# Shaping a minibinder for mycothiol acetyltransferase

How do you grip a surface that is partly greasy, partly charged and largely made of loops? This site on a Vibrionales mycothiol acetyltransferase mixes aromatic rings and aliphatic side chains with basic residues and exposed backbone. A binder has to cover the oily parts without stranding the polar ones.

The target sequence: MEINRFKASDADEIVTWFTSLEDYVLWGGRTFGWPLEASSIIERSQEPHVELYTFSTSSTNSNTNDLLGFMEFQRMSDNELRFCRVSIHPNQRGKGLGQSMLESALEAAKQIPDVTTISLAVFKQNHGAKRCYDKAGFQVVDKEPSVKEFNGKTWPLYQMELKLC

The 76-residue starting binder: GKSFVEQLKEMIQYFQLLQMAPEEDGDFKPTPKEMKKLQSVYQKAEKKATPEEKAEIMKSVEEMGPEIFQFFMKNQ

Predicted starting complex, target first:
Amino acid sequence: MEINRFKASDADEIVTWFTSLEDYVLWGGRTFGWPLEASSIIERSQEPHVELYTFSTSSTNSNTNDLLGFMEFQRMSDNELRFCRVSIHPNQRGKGLGQSMLESALEAAKQIPDVTTISLAVFKQNHGAKRCYDKAGFQVVDKEPSVKEFNGKTWPLYQMELKLC
Amino acid sequence: GKSFVEQLKEMIQYFQLLQMAPEEDGDFKPTPKEMKKLQSVYQKAEKKATPEEKAEIMKSVEEMGPEIFQFFMKNQ
Repeated sequence: MEINRFKASDADEIVTWFTSLEDYVLWGGRTFGWPLEASSIIERSQEPHVELYTFSTSSTNSNTNDLLGFMEFQRMSDNELRFCRVSIHPNQRGKGLGQSMLESALEAAKQIPDVTTISLAVFKQNHGAKRCYDKAGFQVVDKEPSVKEFNGKTWPLYQMELKLC
Repeated sequence: GKSFVEQLKEMIQYFQLLQMAPEEDGDFKPTPKEMKKLQSVYQKAEKKATPEEKAEIMKSVEEMGPEIFQFFMKNQ
């Protein structure tokens, strides 16, 4: 899967990817506000500690209809990069694309100077993503996962890290 | 498009869902900017709302908590 820098023309496509309010909130939290607007994503791309990326097939050019995925790299410190705000095109979910996205994202992150740690969060119930991160060498770093509560149910959330050195 | 009543219900649900967001910590109360937006949509919704819709809105506002409820009561 090819990874590219987000461009403003991608925003109109990405705003269509969220199939429910829950889907949107799990992806973006408070960052983009409600309702989601393309301008909010463009504004996010301009933050000095933020880099946004899109994912497509290697044979696909700059056609925005071919976007398969999105991810934010957030610079947490001189040495730590965080993968967050991960989304896959709704019609491409459940097809194993998460593995290919992660591999492309890791390759790109390894080219960034001074980065020695990559961090992310994953819900325990997201077994597919957790398995991909485990396979890539990410390790859980929180002894007690934080717990999100919603509609009387608990959702354990793991923090994971990968050391590049 | 969506009525102001529908927009308000979605905004309320959005704030309720923020507690699930992986990158969000702590208090999930609306910020002052978010409260201003809520107030604007509420005022427009109230002007157009049926008695049944007004009751539904007030129930949803009560579920958001006492601070947000008092804000809406103060601005009626």

All structures and outcomes here are computed, with effects drawn from comparing predicted interfaces, not from measurement. Each design modifies the best so far, called the parent sequence. Target residues are labelled as such; all others are the binder's.

## F to H at position 28, K to G at 29

In the binder's loop, F28 grazes target R30, and K29 hydrogen-bonds to it through the backbone. The variant's engagement with the target likely remains steady, and the parent sequence stays. Both contacts survive, plausibly because a backbone bond needs no lysine side chain.

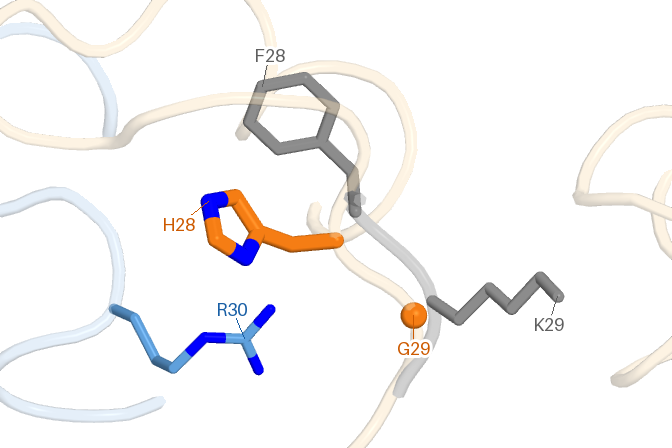
K to G at 29 and F to H at 28 beside target R30, with old side chains gray, new ones orange and target residues blue. Each close-up shows one of several predicted models, with close polar atoms joined by dashes; some don't hold up in repeat predictions, and the text doesn't count them.

## M to I at position 11, Q to N at 13, L to F at 18

Along helix 1, M11 rests on target W34, Q13 on target L21, and L18 on target G29 and R30. This variant should bind far less tightly than the parent sequence and is dropped. The pose shifts: I11 meets target P35, F18 adds target V25, and Y14 loses its hold on target Y24, V25 and G29. The bulkier F18 may be displacing the helix.

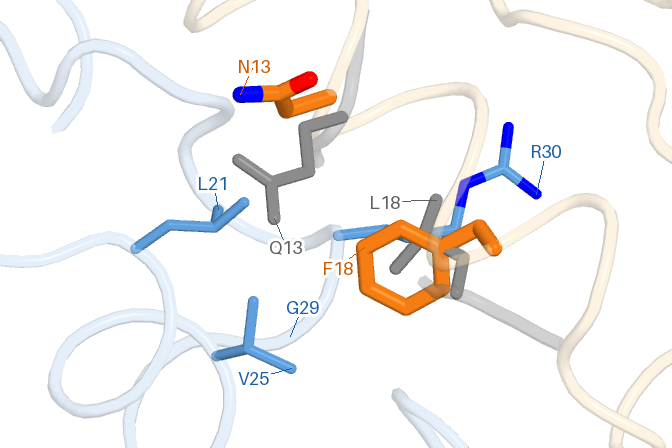
L to F at 18 and Q to N at 13 near target L21, V25, G29 and R30, with the old binder overlaid on the new pose.

## Q to D at position 13, F to K at 28, P to E at 32

Q13 lies against target L21, F28 brushes target R30, and P32 has no lasting contact. For binding, these substitutions are predicted to be very harmful, and they are discarded. No reliable pose emerges. An acid beside leucine or a lysine beside arginine could be responsible.

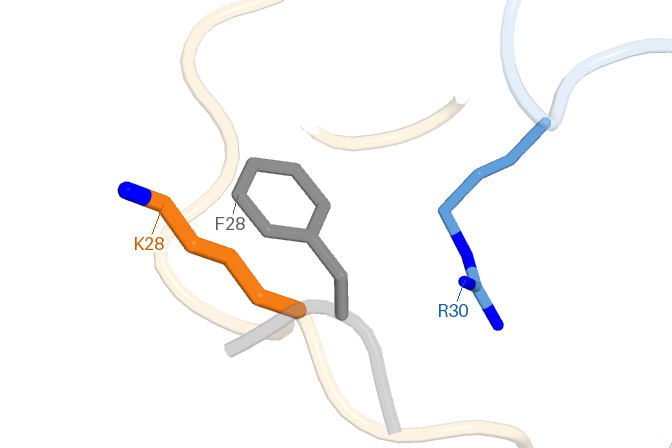
F to K at 28 beside target R30.

## P to K at position 22, E to I at 23, D to E at 27

In the loop, P22 touches target L26, F123 and L157, E23 pairs with target R82, and D27 skims target R30. The mutant should bind about as avidly as the parent sequence, which stays. Yet the salt bridge disappears and K22 approaches the like-charged target R30. F28 settles against that arginine, but the contacts don't fully explain the tolerance.

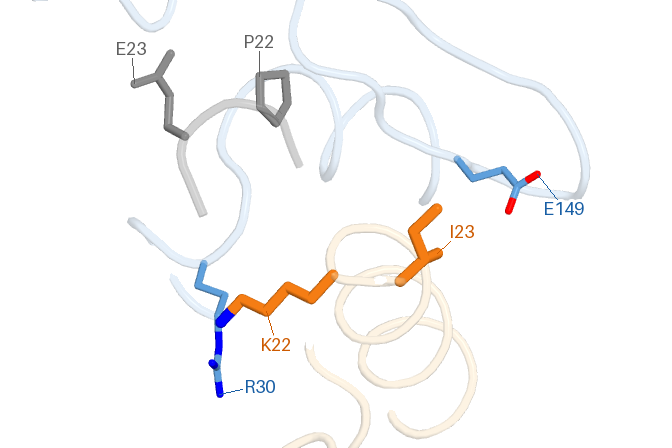
P to K at 22 and E to I at 23 near target R30 and E149, with the old binder overlaid on the new pose.

## E to Q at position 6, L to F at 8, M to Q at 11

Of these helix 1 residues, only M11 holds a contact, with target W34. The variant's engagement likely intensifies, and it becomes the parent sequence. Q11 hydrogen-bonds to the backbone of target W34, and E10 now bonds to that residue too. Polar partners may suit this tryptophan, though Q6 and F8 could contribute indirectly.

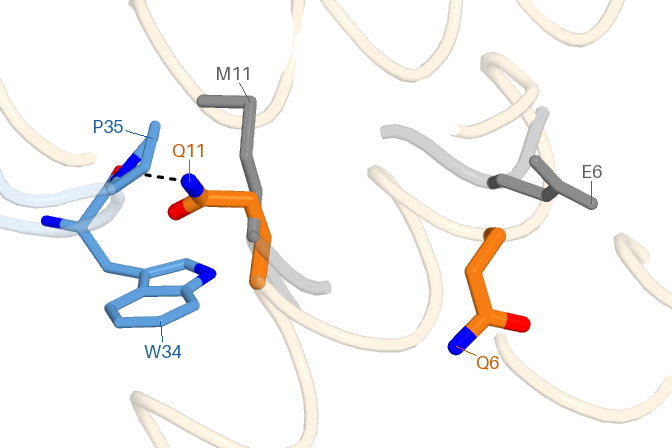
M to Q at 11 and E to Q at 6, with target W34 and P35.

## Q to R at position 11, Q to M at 13, L to D at 18, P to W at 30

Q11 bonds to target W34, and L18 covers target V25, G29 and R30. Q13 and P30 only graze target L21 and R30, respectively. This variant should bind much less tightly than the parent sequence and is set aside. Its placement is uncertain; burying a charge at 18 is one plausible cost.

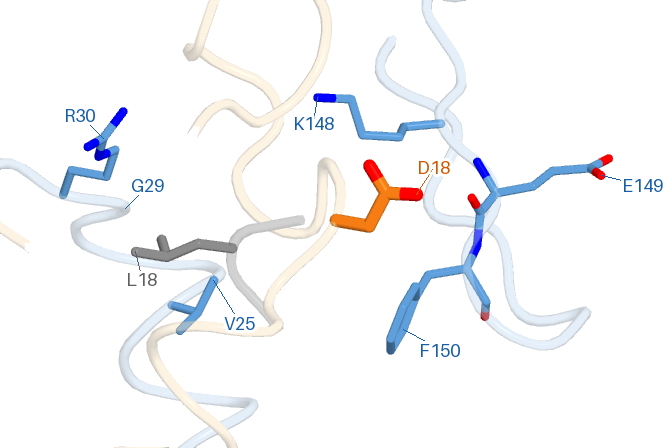
L to D at 18 near target V25, G29 and R30, overlaid on the earlier pose.

## L to M at position 17, M to W at 20, E to Q at 24

L17 sits on target L21 and V25, M20 lies along target F150, K153 and W155, and E24 forms a salt bridge with target R30. The substitutions are predicted to harm binding and are not kept. M17 adds target F150, but W20 loses target K153 and W155, and neutral Q24 gives up the bridge. A rigid ring may fit less well than flexible methionine.

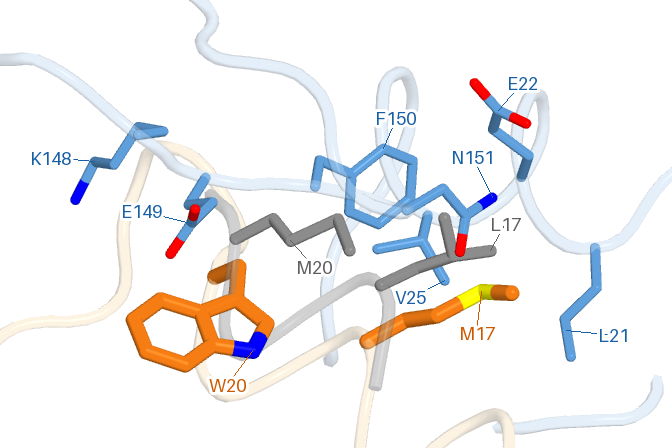
L to M at 17 and M to W at 20 near target L21, V25, E149 and F150.

## A to L at position 21, G to N at 65, F to Y at 71, F to L at 72

Loop residue A21 just reaches target K148; the others have no stable target contact. The mutant should bind more avidly than the parent sequence and replaces it. The binder's new L21 nestles against target V25, F123 and W155. Filling this hydrophobic patch is the likeliest explanation, although the substitution is not tested alone.

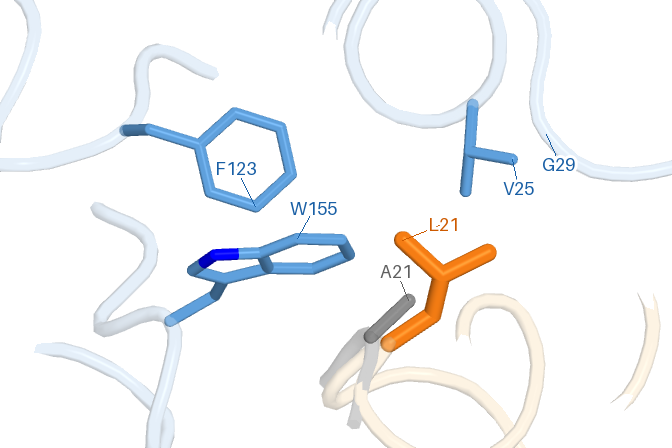
A to L at 21 among target V25, G29, F123 and W155.

## L to Q at position 21, F to G at 28, K to F at 29, Y to F at 42

Binder L21 occupies that patch, F28 and K29 contact target R30, and Y42 has no steady partner. The variant's engagement likely fades, so the parent sequence stands. Q21 makes backbone-directed bonds with target V25 and K148, while G28 and F29 bond to target R30 through their backbones. These apparently cannot repay the lost nonpolar contact.

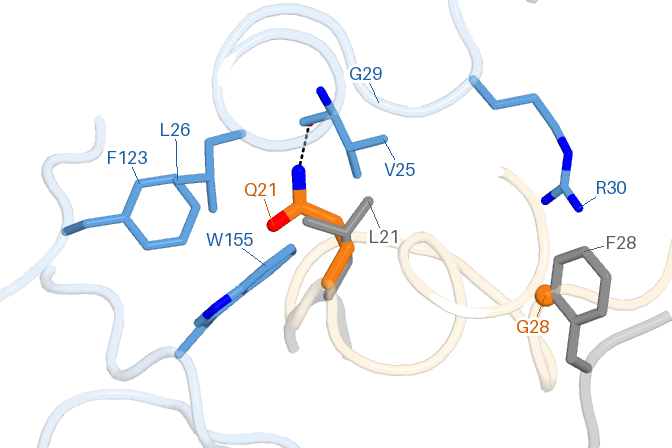
L to Q at 21 and F to G at 28 near target V25, R30, F123 and W155.

## Q to K at position 13, Y to F at 42

Q13 leans on target L21, while Y42 in helix 2 makes no regular contact. This variant should bind about as well as the parent sequence, which is retained. K13 leans on the same leucine, probably using its carbon stem as glutamine does.

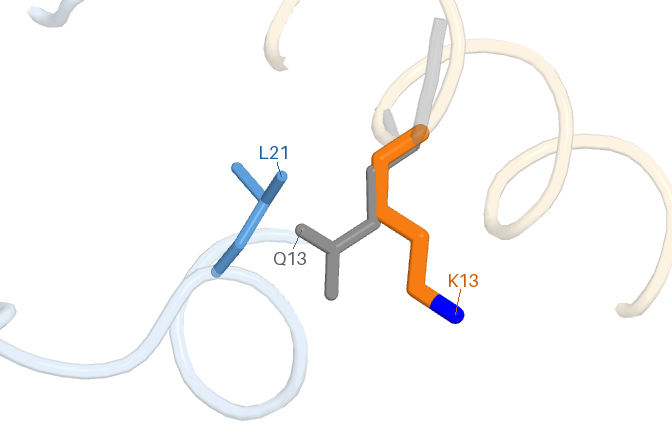
Q to K at 13 beside target L21.

## Y to Q at position 14, L to M at 18

Y14 spans target Y24, V25, G33 and W34 and hydrogen-bonds to the backbone of target G29. L18 covers target V25, G29 and R30. The predicted effect on binding is severely harmful, and the pair is dropped. No dependable pose appears. Since methionine resembles leucine, losing the broad tyrosine ring is the stronger suspect.

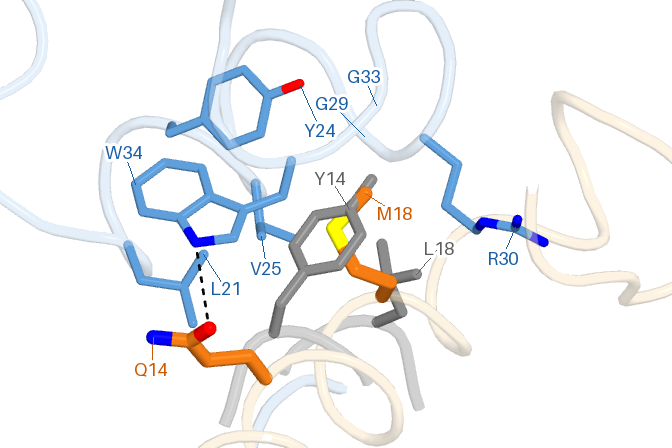
Y to Q at 14 and L to M at 18 near target Y24, V25, G29 and W34.

## E to Q at position 10, F to V at 28, K to I at 37

E10 hydrogen-bonds to target W34, K37 bonds to its backbone, and F28 rests on target R30. The mutant should bind less avidly than the parent sequence and is not adopted. Both bonds vanish, and V28 only brushes the arginine. A restored salt bridge from E23 to target R82 seems insufficient compensation.

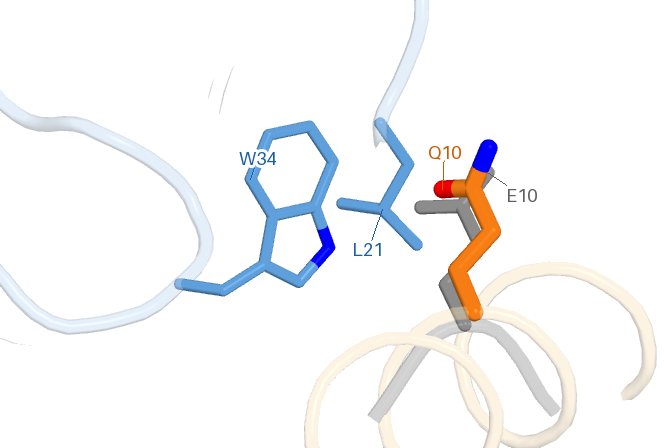
E to Q at 10 near target L21 and W34.

## Y to L at position 14, E to R at 34

Y14 fills the space between target Y24 and W34, and E34 in helix 2 pairs with target R30. The variant's engagement likely fades sharply, and it is discarded. L14 touches only target L21, while R34 swaps the salt bridge for a bond to the backbone of target F32. Leucine may be too small, and the charge reversal probably adds to the cost.

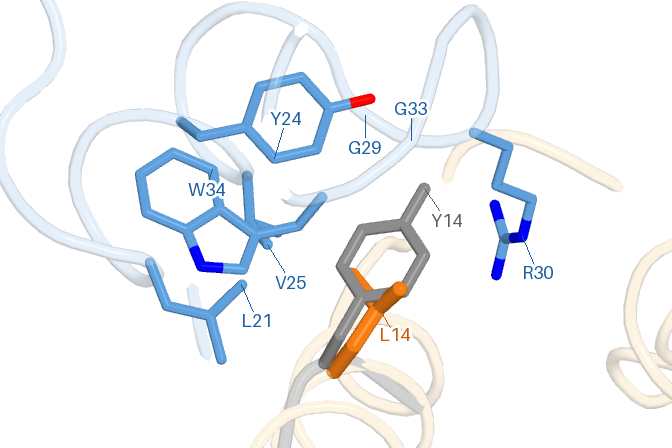
Y to L at 14 near target L21, Y24, V25, G29 and W34.

## L to A at position 17, L to K at 18, D to L at 25

L17 touches target L21, V25 and W155, and L18 touches target V25, G29 and R30. D25 has no consistent partner. This variant should bind far less tightly than the parent sequence, which stays. The pose is unresolved. Alanine presumably leaves a gap, while lysine brings positive charge toward target R30.

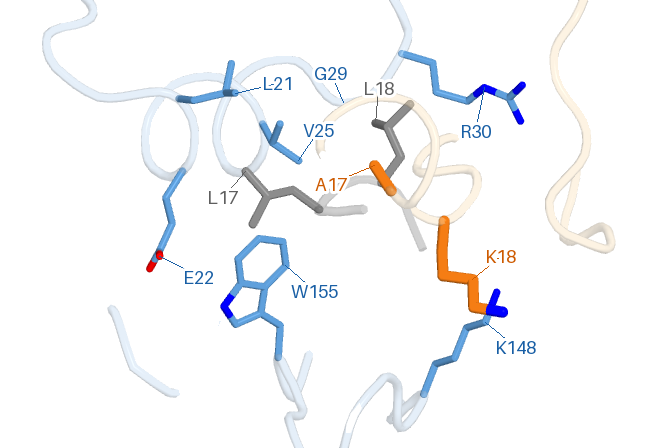
L to A at 17 and L to K at 18 near target L21, V25, R30 and W155, overlaid on the earlier pose.

## K to M at position 29, Q to L at 39

K29 bonds to target R30 through its backbone, and Q39 holds no contact. For binding, the pair is predicted to be inconsequential, so nothing carries forward. M29 keeps the bond, as glycine and phenylalanine do, suggesting that this side chain matters little.

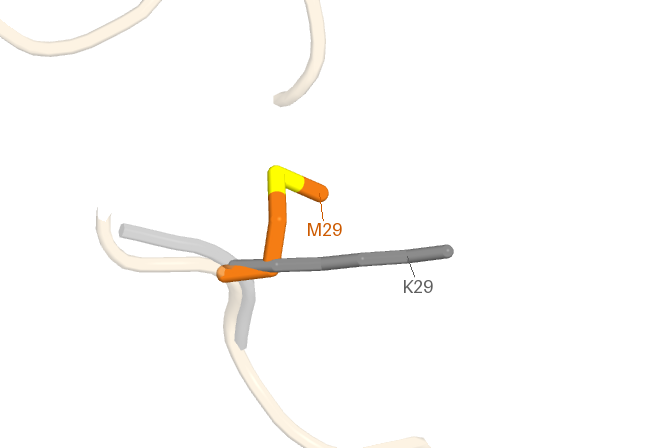
K to M at 29, with no target residue close enough to draw.

## D to Q at position 25, I to M at 57

Neither D25 in the loop nor I57 in helix 3 steadily touches the target. The mutant should bind more avidly than the parent sequence and takes its place. Q25 hydrogen-bonds to the backbone of target V147. Its longer reach and ability to donate a hydrogen bond probably help, though an indirect effect of M57 remains possible.

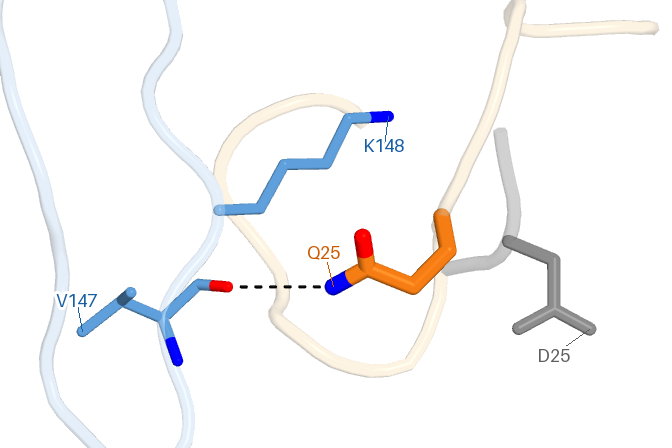
D to Q at 25 beside target V147 and K148.

## Q to I at position 13, L to M at 17, Q to H at 19, M to K at 20

Q13 and L17 meet target L21, with L17 extending to target V25 and W155. Q19 and M20 share target F150, and M20 continues along target K153, T154 and W155. The variant's engagement likely weakens greatly, and it is dropped. K20 retains only target F150, and positions 17, 20 and 21 all lose target W155. Uncovering that ring may explain much of the decline.

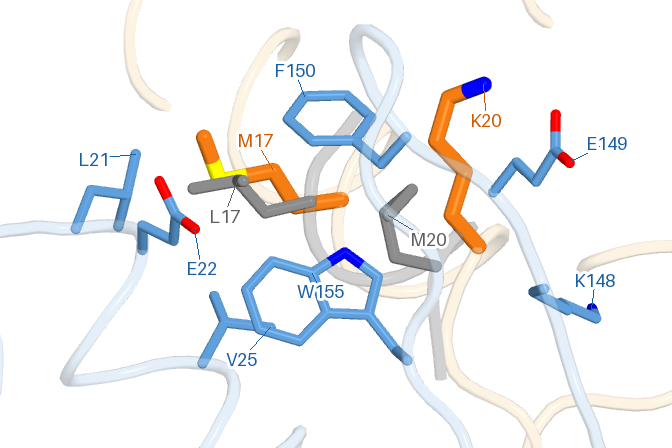
L to M at 17 and M to K at 20 near target L21, V25, F150 and W155.

## K to D at position 2, L to E at 18, E to M at 34

K2 grazes target W34, L18 lies over target G29 and R30, and E34 pairs with target R30. This variant should bind much less tightly than the parent sequence and is not kept. No convincing pose forms. Glutamate at 18 may be too enclosed to suit the nearby arginine, and M34 cannot make a salt bridge.

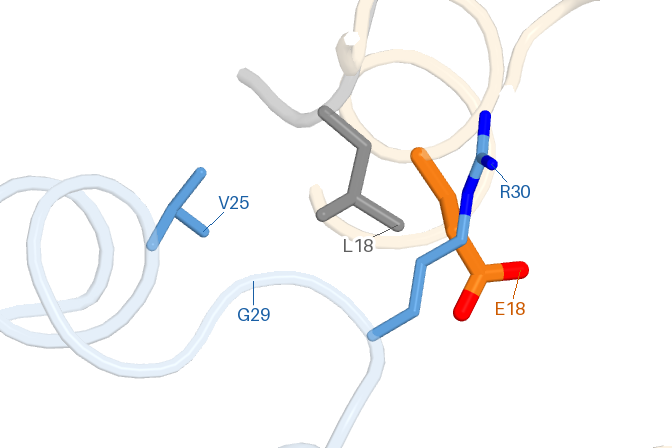
L to E at 18 near target V25, G29 and R30.

## What this target wants

The best design overall is the one that introduces Q25 and M57, also carrying Q6, F8, Q11, L21, N65, Y71 and L72. Its modelled interface is confident, and it is predicted to bind far better than the start.

The final sequence: GKSFVQQFKEQIQYFQLLQMLPEEQGDFKPTPKEMKKLQSVYQKAEKKATPEEKAEMMKSVEEMNPEIFQYLMKNQ

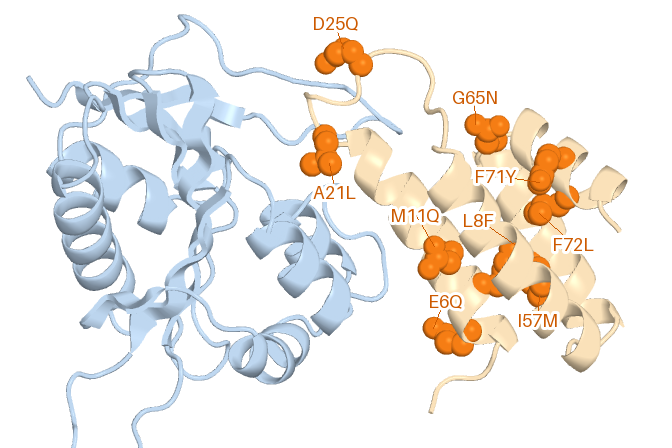
The final complex, with the target pale blue, the binder pale orange and side chains that differ from the start as orange spheres.

The predictions favor a hydrophobic core on helix 1 and the following loop. Tyrosine at 14 supplies a broad ring and a bond to target G29, and leucine at 18 fits over target G29 and R30. Leucines at 17 and 21, with methionine at 20, cover target V25, F150 and W155.

Around that core, they favor well-placed polar groups: E10 and Q11 for target W34, Q25 for the backbone of target V147, and the acids E24 and E34 for target R30. Position 29 accepts varied side chains, and 13 tolerates lysine.

The predictions argue against shrinking Y14, replacing L18, putting charges into the core or removing the acids beside target R30. Because substitutions always come in groups here, these individual preferences remain inferences.